# Substitutions in a nanobody designed against a PTS EIIA domain

The target was a PTS EIIA type-4 domain-containing protein from Bacillota.

Target sequence: MKYVVMVSHGEFAPGLHSAVKMMTGDRDDVLSTSLKADMSADEFAANFKELVKDLKAGEDQVILLADILSGSPFTNALSVLDEKGMLEDSLVIAGMNMPLAITAVLMKDNFDDLSVLKDTLLSEGKAGLTEFVVANNDDEDDL

Starting nanobody, numbered sequentially rather than by an antibody scheme: EVQLVESGGGVVQPGGSLRLSCVASRITVSDKYMAWYRQTPGNQRDWLATIIRSGLTAYADSVKGRFTVSRDNAKNTVYLQMNSLRPEDTALYYCRDIFSDYWGQGTLVTVSS

In silico complex, binder last:
Amino acid sequence: MKYVVMVSHGEFAPGLHSAVKMMTGDRDDVLSTSLKADMSADEFAANFKELVKDLKAGEDQVILLADILSGSPFTNALSVLDEKGMLEDSLVIAGMNMPLAITAVLMKDNFDDLSVLKDTLLSEGKAGLTEFVVANNDDEDDL
Amino acid sequence: EVQLVESGGGVVQPGGSLRLSCVASRITVSDKYMAWYRQTPGNQRDWLATIIRSGLTAYADSVKGRFTVSRDNAKNTVYLQMNSLRPEDTALYYCRDIFSDYWGQGTLVTVSS
């Protein structure tokens, strides 16, 4: 089974997970955890290990979404997945946002090859980062 | 205001087919993640199918192979082709832009002998 797992500093991953639930409903295959301000990296790693404890290499795959490349949540999540023998079959993306996360949840089971999914996730995530520009004309702009 | 108007629901026998339509106004469906949901009384709305901006589609396991989401950008319309209908497909069907809080009115599908 494919799992979307969101990790971050602070409340970002749980917050993003909460927003994703509003759009996709509750799902057992969508998980999140975070490094809180009063938490050590070792505590985060233990929490992440508990979160993914029942996932099995060769049976399950992880789509890991992180807030920032090479941050502590990112690095420790990779180490735990590597210990489980799951990292090589994982898709790992940093810089997550809501369009990227929702697309991952909705589309993951329609791809056997995560490399095709990766291209879609990056495209939708980048497209979600856009400037709103107020039009100078009175024409029918969506504001 | 955004409006989504679902239509095409009705009564059909098991094994039959229906095509639902969702006509949108004040949004462009090709710029959105358009999705179909259904709801039975006393339950939450269940996600069924999505078509994303690129035209790629995704389906819930319960409908994969039987239902097809598509769109006609010139008519600003999203469709749900439902084949091999079963009694458990009886529900109120909604279309939605996933990133918005707006739901359409829904269209009722009843599958019974």

All structures and outcomes here are computed predictions, and no binding was measured.

## Design 1: Ile52→Phe

Ile52→Phe, in the nanobody's CDR2, was predicted to be very harmful relative to the starting sequence, which served as the baseline. Ile52 had rested against Glu124 on a target helix, but with phenylalanine the complex could not be modelled reliably. The rigid ring may have needed more room than the site offered. The baseline stayed unchanged.

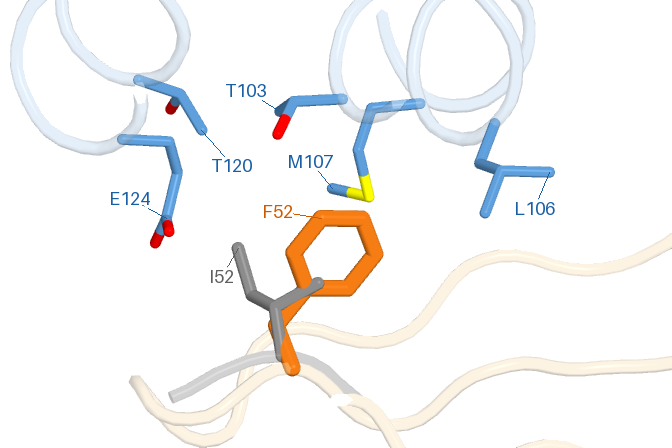
Ile52→Phe near target Thr103, Leu106, Met107, Thr120 and Glu124, with the old side chain gray, the new one orange and target residues blue. The close-ups each come from a single predicted structure, whose polar contacts are dashed; the text goes by what most predictions agree on, which may be fewer bonds.

## Design 2: Phe99→Leu

In CDR3, Phe99→Leu was predicted to be harmful and was set aside. The binder's ring had lain against the target's Pro99 and Ile102, a nonpolar helical patch. Leucine is also hydrophobic but offers less surface, which perhaps mattered in this baseline, since the nanobody's placement became uncertain.

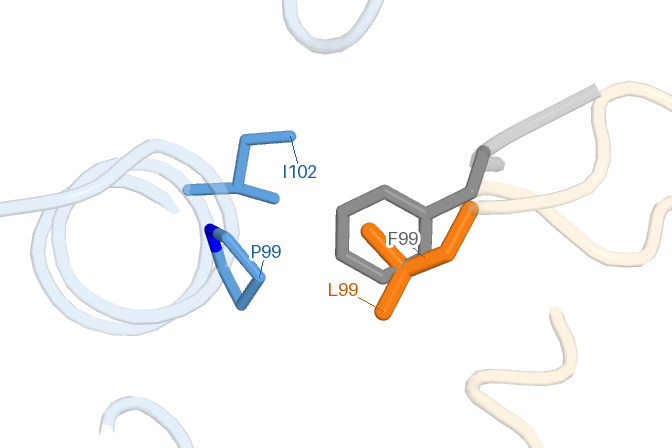
Binder Phe99→Leu beside target Pro99 and Ile102.

## Design 3: Tyr59→Phe

The CDR2 substitution Tyr59→Phe was predicted to be harmless, though no improvement, and was not kept. Tyrosine had only grazed the target's Asn110, and phenylalanine made no consistent contact. The deleted hydroxyl apparently contributed little.

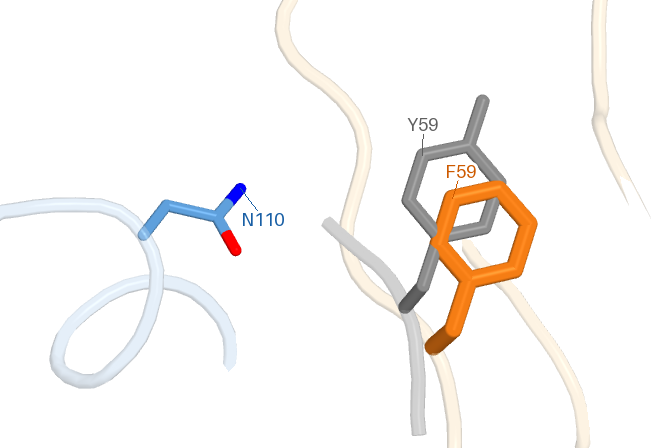
Tyr59→Phe near target Asn110.

## Design 4: Arg53→Met

Arg53→Met, also in CDR2, was predicted to be harmful, so arginine stayed. Its positive charge had formed a salt bridge with the target's Glu124. Methionine is long and flexible too, but it is uncharged, and the missing bridge may explain why no dependable binding arrangement emerged.

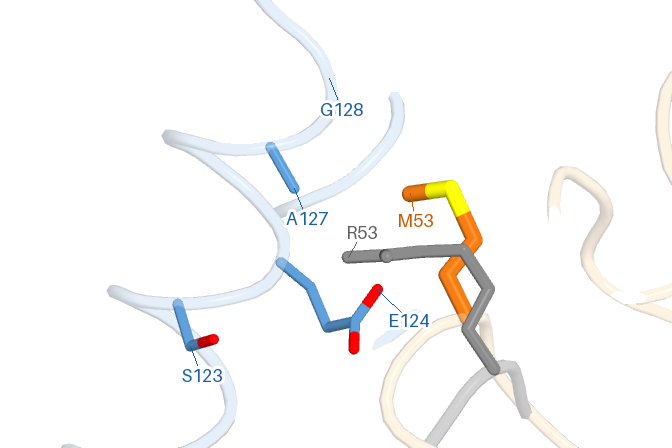
Arg53→Met with target Ser123, Glu124, Ala127 and Gly128.

## Design 5: Leu56→Ile

The prediction for Leu56→Ile in CDR2 was that it would be harmful, and it was dropped. Leucine had leaned on the target's Thr120, whereas the isoleucine design could not be positioned with confidence. These isomers differ in where they branch, so shape may have mattered, but the contacts did not reveal how.

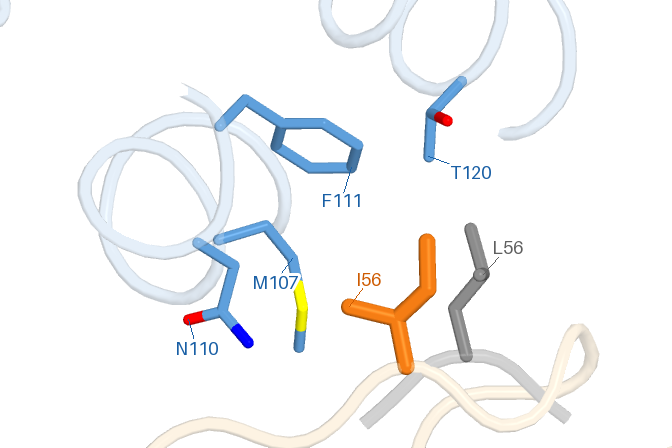
Leu56→Ile among target Met107, Asn110, Phe111 and Thr120.

## Design 6: Tyr33→Met

Tyr33→Met, in CDR1, was predicted to be very helpful and became the new baseline. Tyrosine had hydrogen-bonded to the target's Thr103 and Glu124 and pressed against the latter. Methionine gave up those bonds and met the target's hydrophobic Leu106 instead.

CDR2 adjusted as well. Binder Arg53 gained hydrogen bonds to the side chain and backbone of target Ser123, binder Leu56 moved from target Thr120 to Phe111, and binder Ile52 lost its contact with Glu124. A slimmer, flexible side chain plausibly let the whole surface settle better, outweighing the bonds it sacrificed.

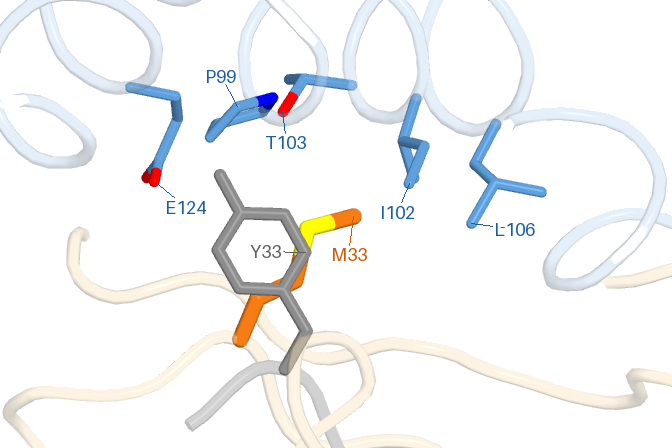
Tyr33→Met with target Pro99, Ile102, Thr103, Leu106 and Glu124.

## Design 7: Arg53→Ser and Leu56→Val

Together, Arg53→Ser and Leu56→Val were predicted to be harmful, and neither was retained. Serine merely brushed the target's Glu124, losing arginine's salt bridge and its hydrogen bonds to Ser123. Valine kept leucine's contact with target Phe111 and added Met107. The lost polar interactions seemed the likelier cause, although the pairing left each substitution's share unresolved.

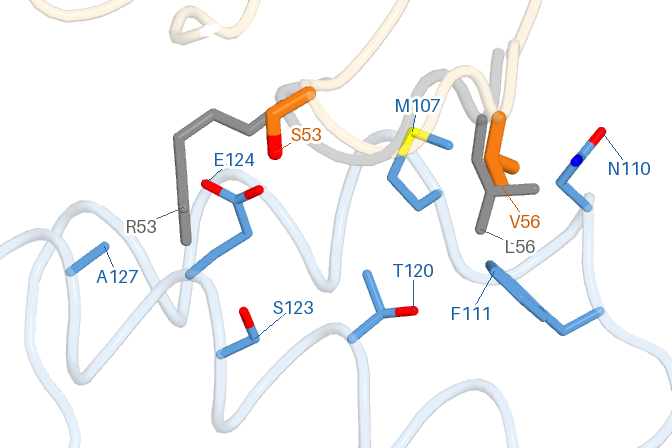
Arg53→Ser and Leu56→Val with target Met107, Asn110, Phe111, Thr120, Ser123, Glu124 and Ala127.

## Design 8: Phe99→Leu

Tried on the baseline containing Met33, Phe99→Leu was predicted to be helpful and was carried forward. Leucine held on to the target's Pro99 but gave up Ile102, while binder Met33 shifted from target Leu106 to Glu124.

The same substitution had been harmful alongside Tyr33. Binder positions 33 and 99 therefore appeared coupled, perhaps because the smaller leucine suited the way the nanobody sat once Met33 was present. A substitution's effect can depend on the sequence around it.

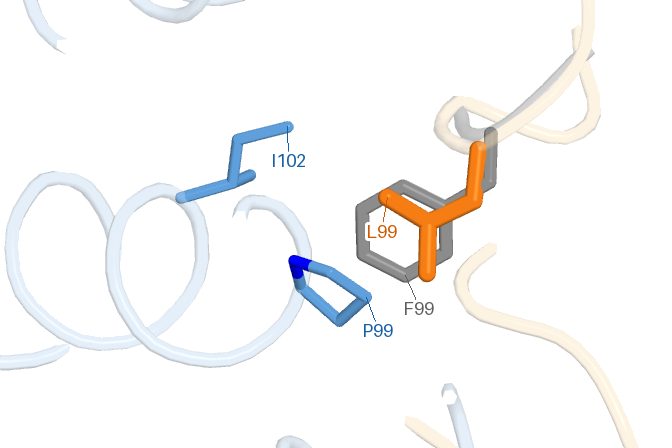
Binder Phe99→Leu next to target Pro99 and Ile102.

## Design 9: Thr57→Leu

Thr57→Leu in CDR2 was predicted to be harmless but brought no gain, leaving the baseline in place. The backbone of Thr57 had hydrogen-bonded to the target's Asn110. With leucine, only glancing contacts with target Met107 and Asn110 were seen, suggesting that the bond was dispensable or its loss was offset.

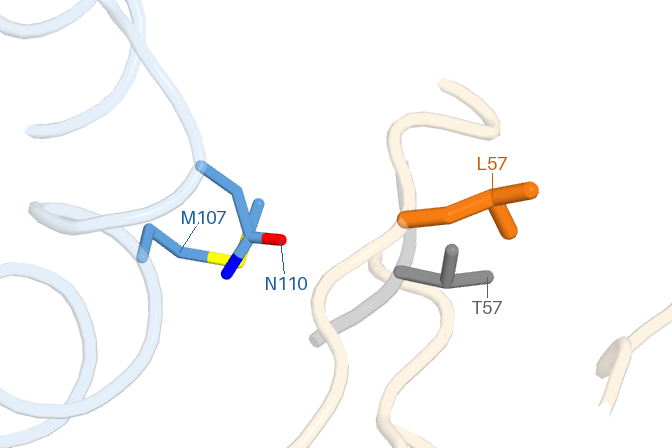
Thr57→Leu near target Met107 and Asn110.

## Design 10: Arg53→Gln and Leu56→Phe

Combining Arg53→Gln with Leu56→Phe was predicted to be harmful, and both were discarded. Glutamine can donate hydrogen bonds, but it is shorter than arginine and neutral, and it kept no lasting hold on the target's Ser123 or Glu124. Phenylalanine preserved the contact with target Phe111 and reached Val116. Any benefit from that extra nonpolar contact was probably outweighed by losing arginine, though the two effects were not separated.

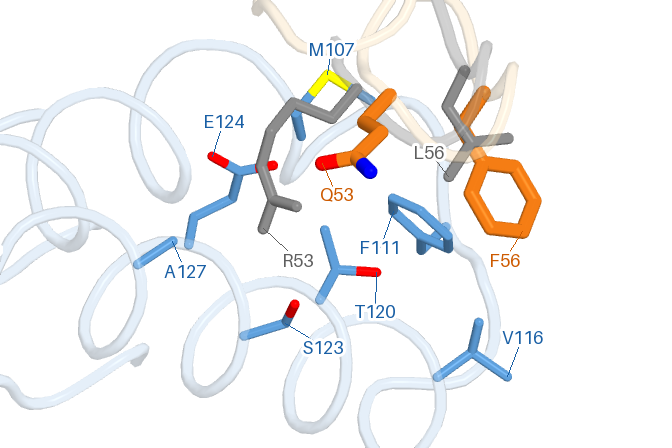
Arg53→Gln and Leu56→Phe with target Met107, Phe111, Val116, Thr120, Ser123, Glu124 and Ala127.

## Design 11: Thr57→His

Thr57→His was predicted to be neutral and was not adopted. Like threonine, histidine hydrogen-bonded to the target's Asn110 through its backbone. Such a bond needs no particular side chain, which may be why this position accepted such different residues.

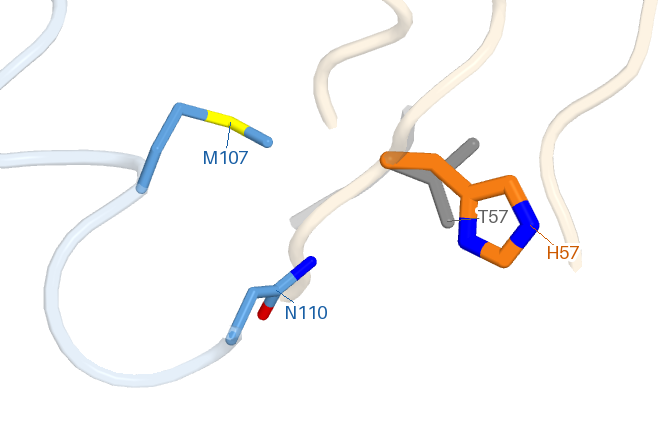
Thr57→His beside target Met107 and Asn110.

## Design 12: Arg53→Trp and Ala58→Met

The CDR2 pair Arg53→Trp and Ala58→Met was predicted to be very harmful and was rejected. Arginine had engaged the target's Ser123 and Glu124, and alanine had sat against its Met107. The new design yielded no trustworthy complex. Tryptophan removed the charge and methionine added bulk at a close contact, so either or both could have been responsible.

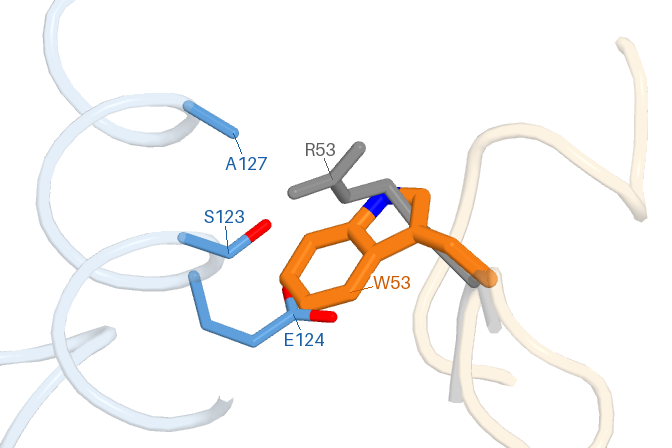
Arg53→Trp near target Ser123, Glu124 and Ala127, with the variant laid onto the baseline's pose.

## Design 13: Ala58→Tyr

On its own, Ala58→Tyr was predicted to be very harmful, so alanine remained. Its methyl group had fitted against the target's Met107, while tyrosine left the nanobody without a reliable placement. The surfaces probably approached too closely here to admit a ring, which made crowding by methionine in the previous design plausible too.

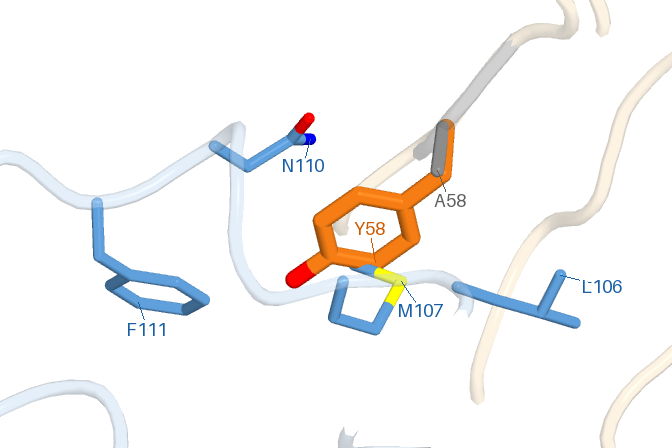
Ala58→Tyr near target Leu106, Met107, Asn110 and Phe111, with the variant laid onto the baseline's pose.

## Design 14: Arg26→His and Thr57→Leu

Arg26→His in CDR1 and Thr57→Leu in CDR2 were jointly predicted to be harmless, with no advantage over the baseline, which stood. Neither arginine nor histidine at binder position 26 touched the target consistently. Leu57 again traded the backbone bond to target Asn110 for light contact with Met107 and Asn110. Since it had been neutral alone, His26 seemed to matter little.

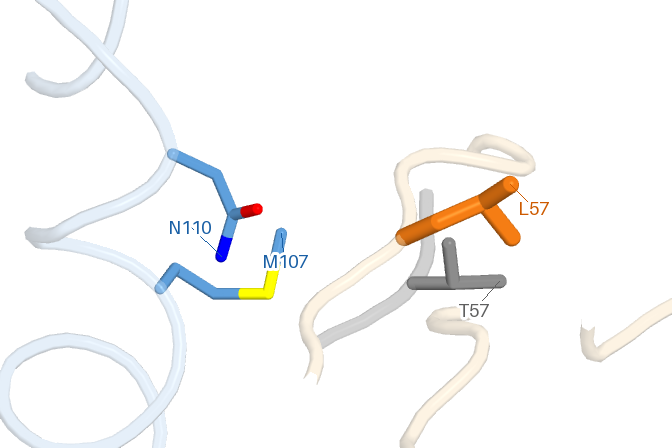
Thr57→Leu with target Met107 and Asn110.

## Design 15: Ile52→Leu and Leu99→Phe

Making Ile52→Leu and Leu99→Phe together was predicted to be very harmful, and neither went forward. Binder Ile52 by now lay against the target's Met107, as did its replacement. Phenylalanine kept target Pro99 and regained Ile102, so the contacts did not explain the decline. Reversing the helpful substitution of Design 8 probably contributed, and the altered branching at position 52 may have added to the cost.

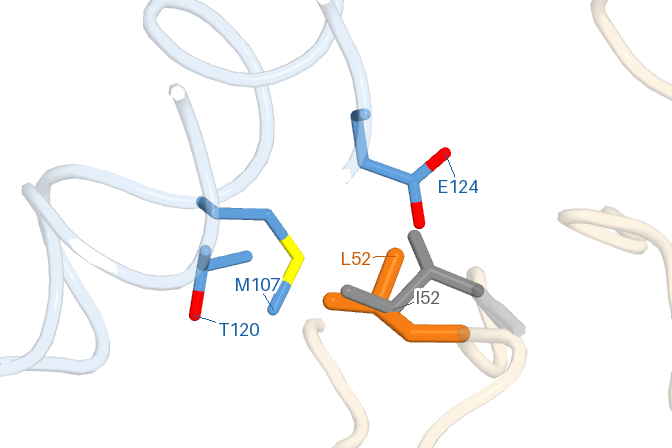
Ile52→Leu with target Met107, Thr120 and Glu124.

## Design 16: Thr50→Val and Tyr59→Phe

Thr50→Val and Tyr59→Phe, both in CDR2, were predicted to be helpful as a pair and entered the baseline. Threonine had only skimmed the target's Leu106, whereas valine nestled against it. Valine has a similar shape, with a methyl replacing the hydroxyl, which suits a hydrophobic neighbor. Neither residue at binder position 59 made lasting target contact, and Phe59 had been neutral earlier. Val50 was thus the likelier source of the gain, although it was never tested alone.

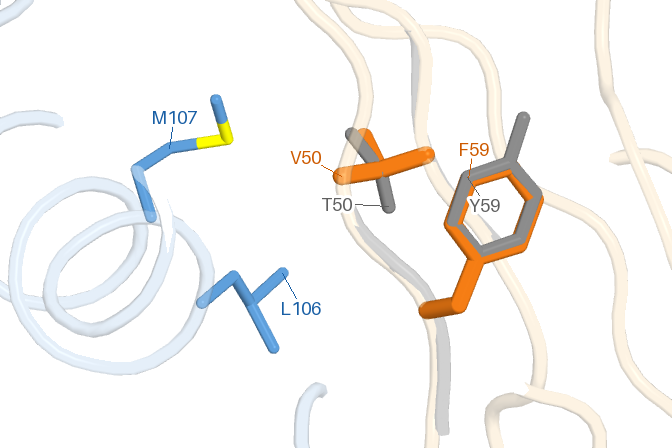
Thr50→Val and Tyr59→Phe with target Leu106 and Met107.

## The final design

Design 16 was the best overall, carrying Tyr33→Met, Thr50→Val, Tyr59→Phe and Phe99→Leu. It was predicted to be a large improvement on the start, and its interface was modelled with confidence.

Final sequence: EVQLVESGGGVVQPGGSLRLSCVASRITVSDKMMAWYRQTPGNQRDWLAVIIRSGLTAFADSVKGRFTVSRDNAKNTVYLQMNSLRPEDTALYYCRDILSDYWGQGTLVTVSS

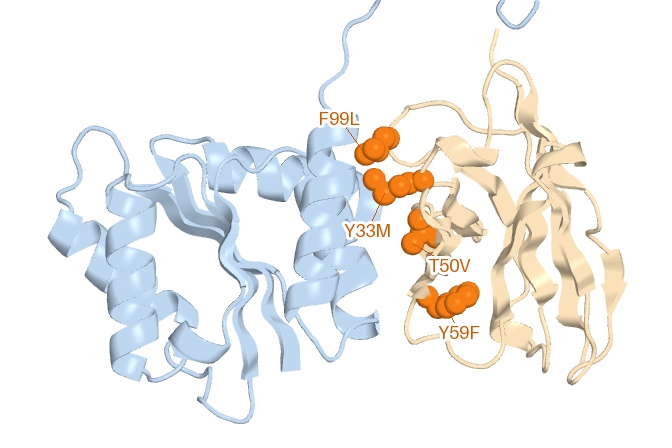
The final complex, with the target pale blue, the binder pale orange and side chains differing from the start as orange spheres.

## What this target wants from a binder

The predictions favored close nonpolar contact with the target's helices. Binder Trp47 and Val50 covered target Leu106, binder Ile52 and Ala58 met target Met107, and binder Leu56 reached Phe111 in an adjoining loop. In CDR3, Ile98 and Leu99 rested on target Met23 and Pro99, respectively. Flexible methionine was much preferred to tyrosine at binder position 33, and leucine was favored at 99 only once Met33 was present.

The main polar requirement appeared to be a long, positively charged side chain at binder position 53, where arginine engaged target Ser123 and Glu124. Every design that replaced it fared worse. Framework Tyr37 hydrogen-bonded to the backbone of target Met23 but, like Trp47 and Ile98, was never varied. Binder positions 26, 57 and 59 tolerated the replacements tried, although Arg26 touched target Asp141 in the final model.

The predictions argued against aromatic rings at binder positions 52 and 58, against losing Arg53, and against casually exchanging leucine and isoleucine at 52 or 56. They favored modestly sized hydrophobic side chains that fit together, held alongside the salt bridge from Arg53 to the target's Glu124.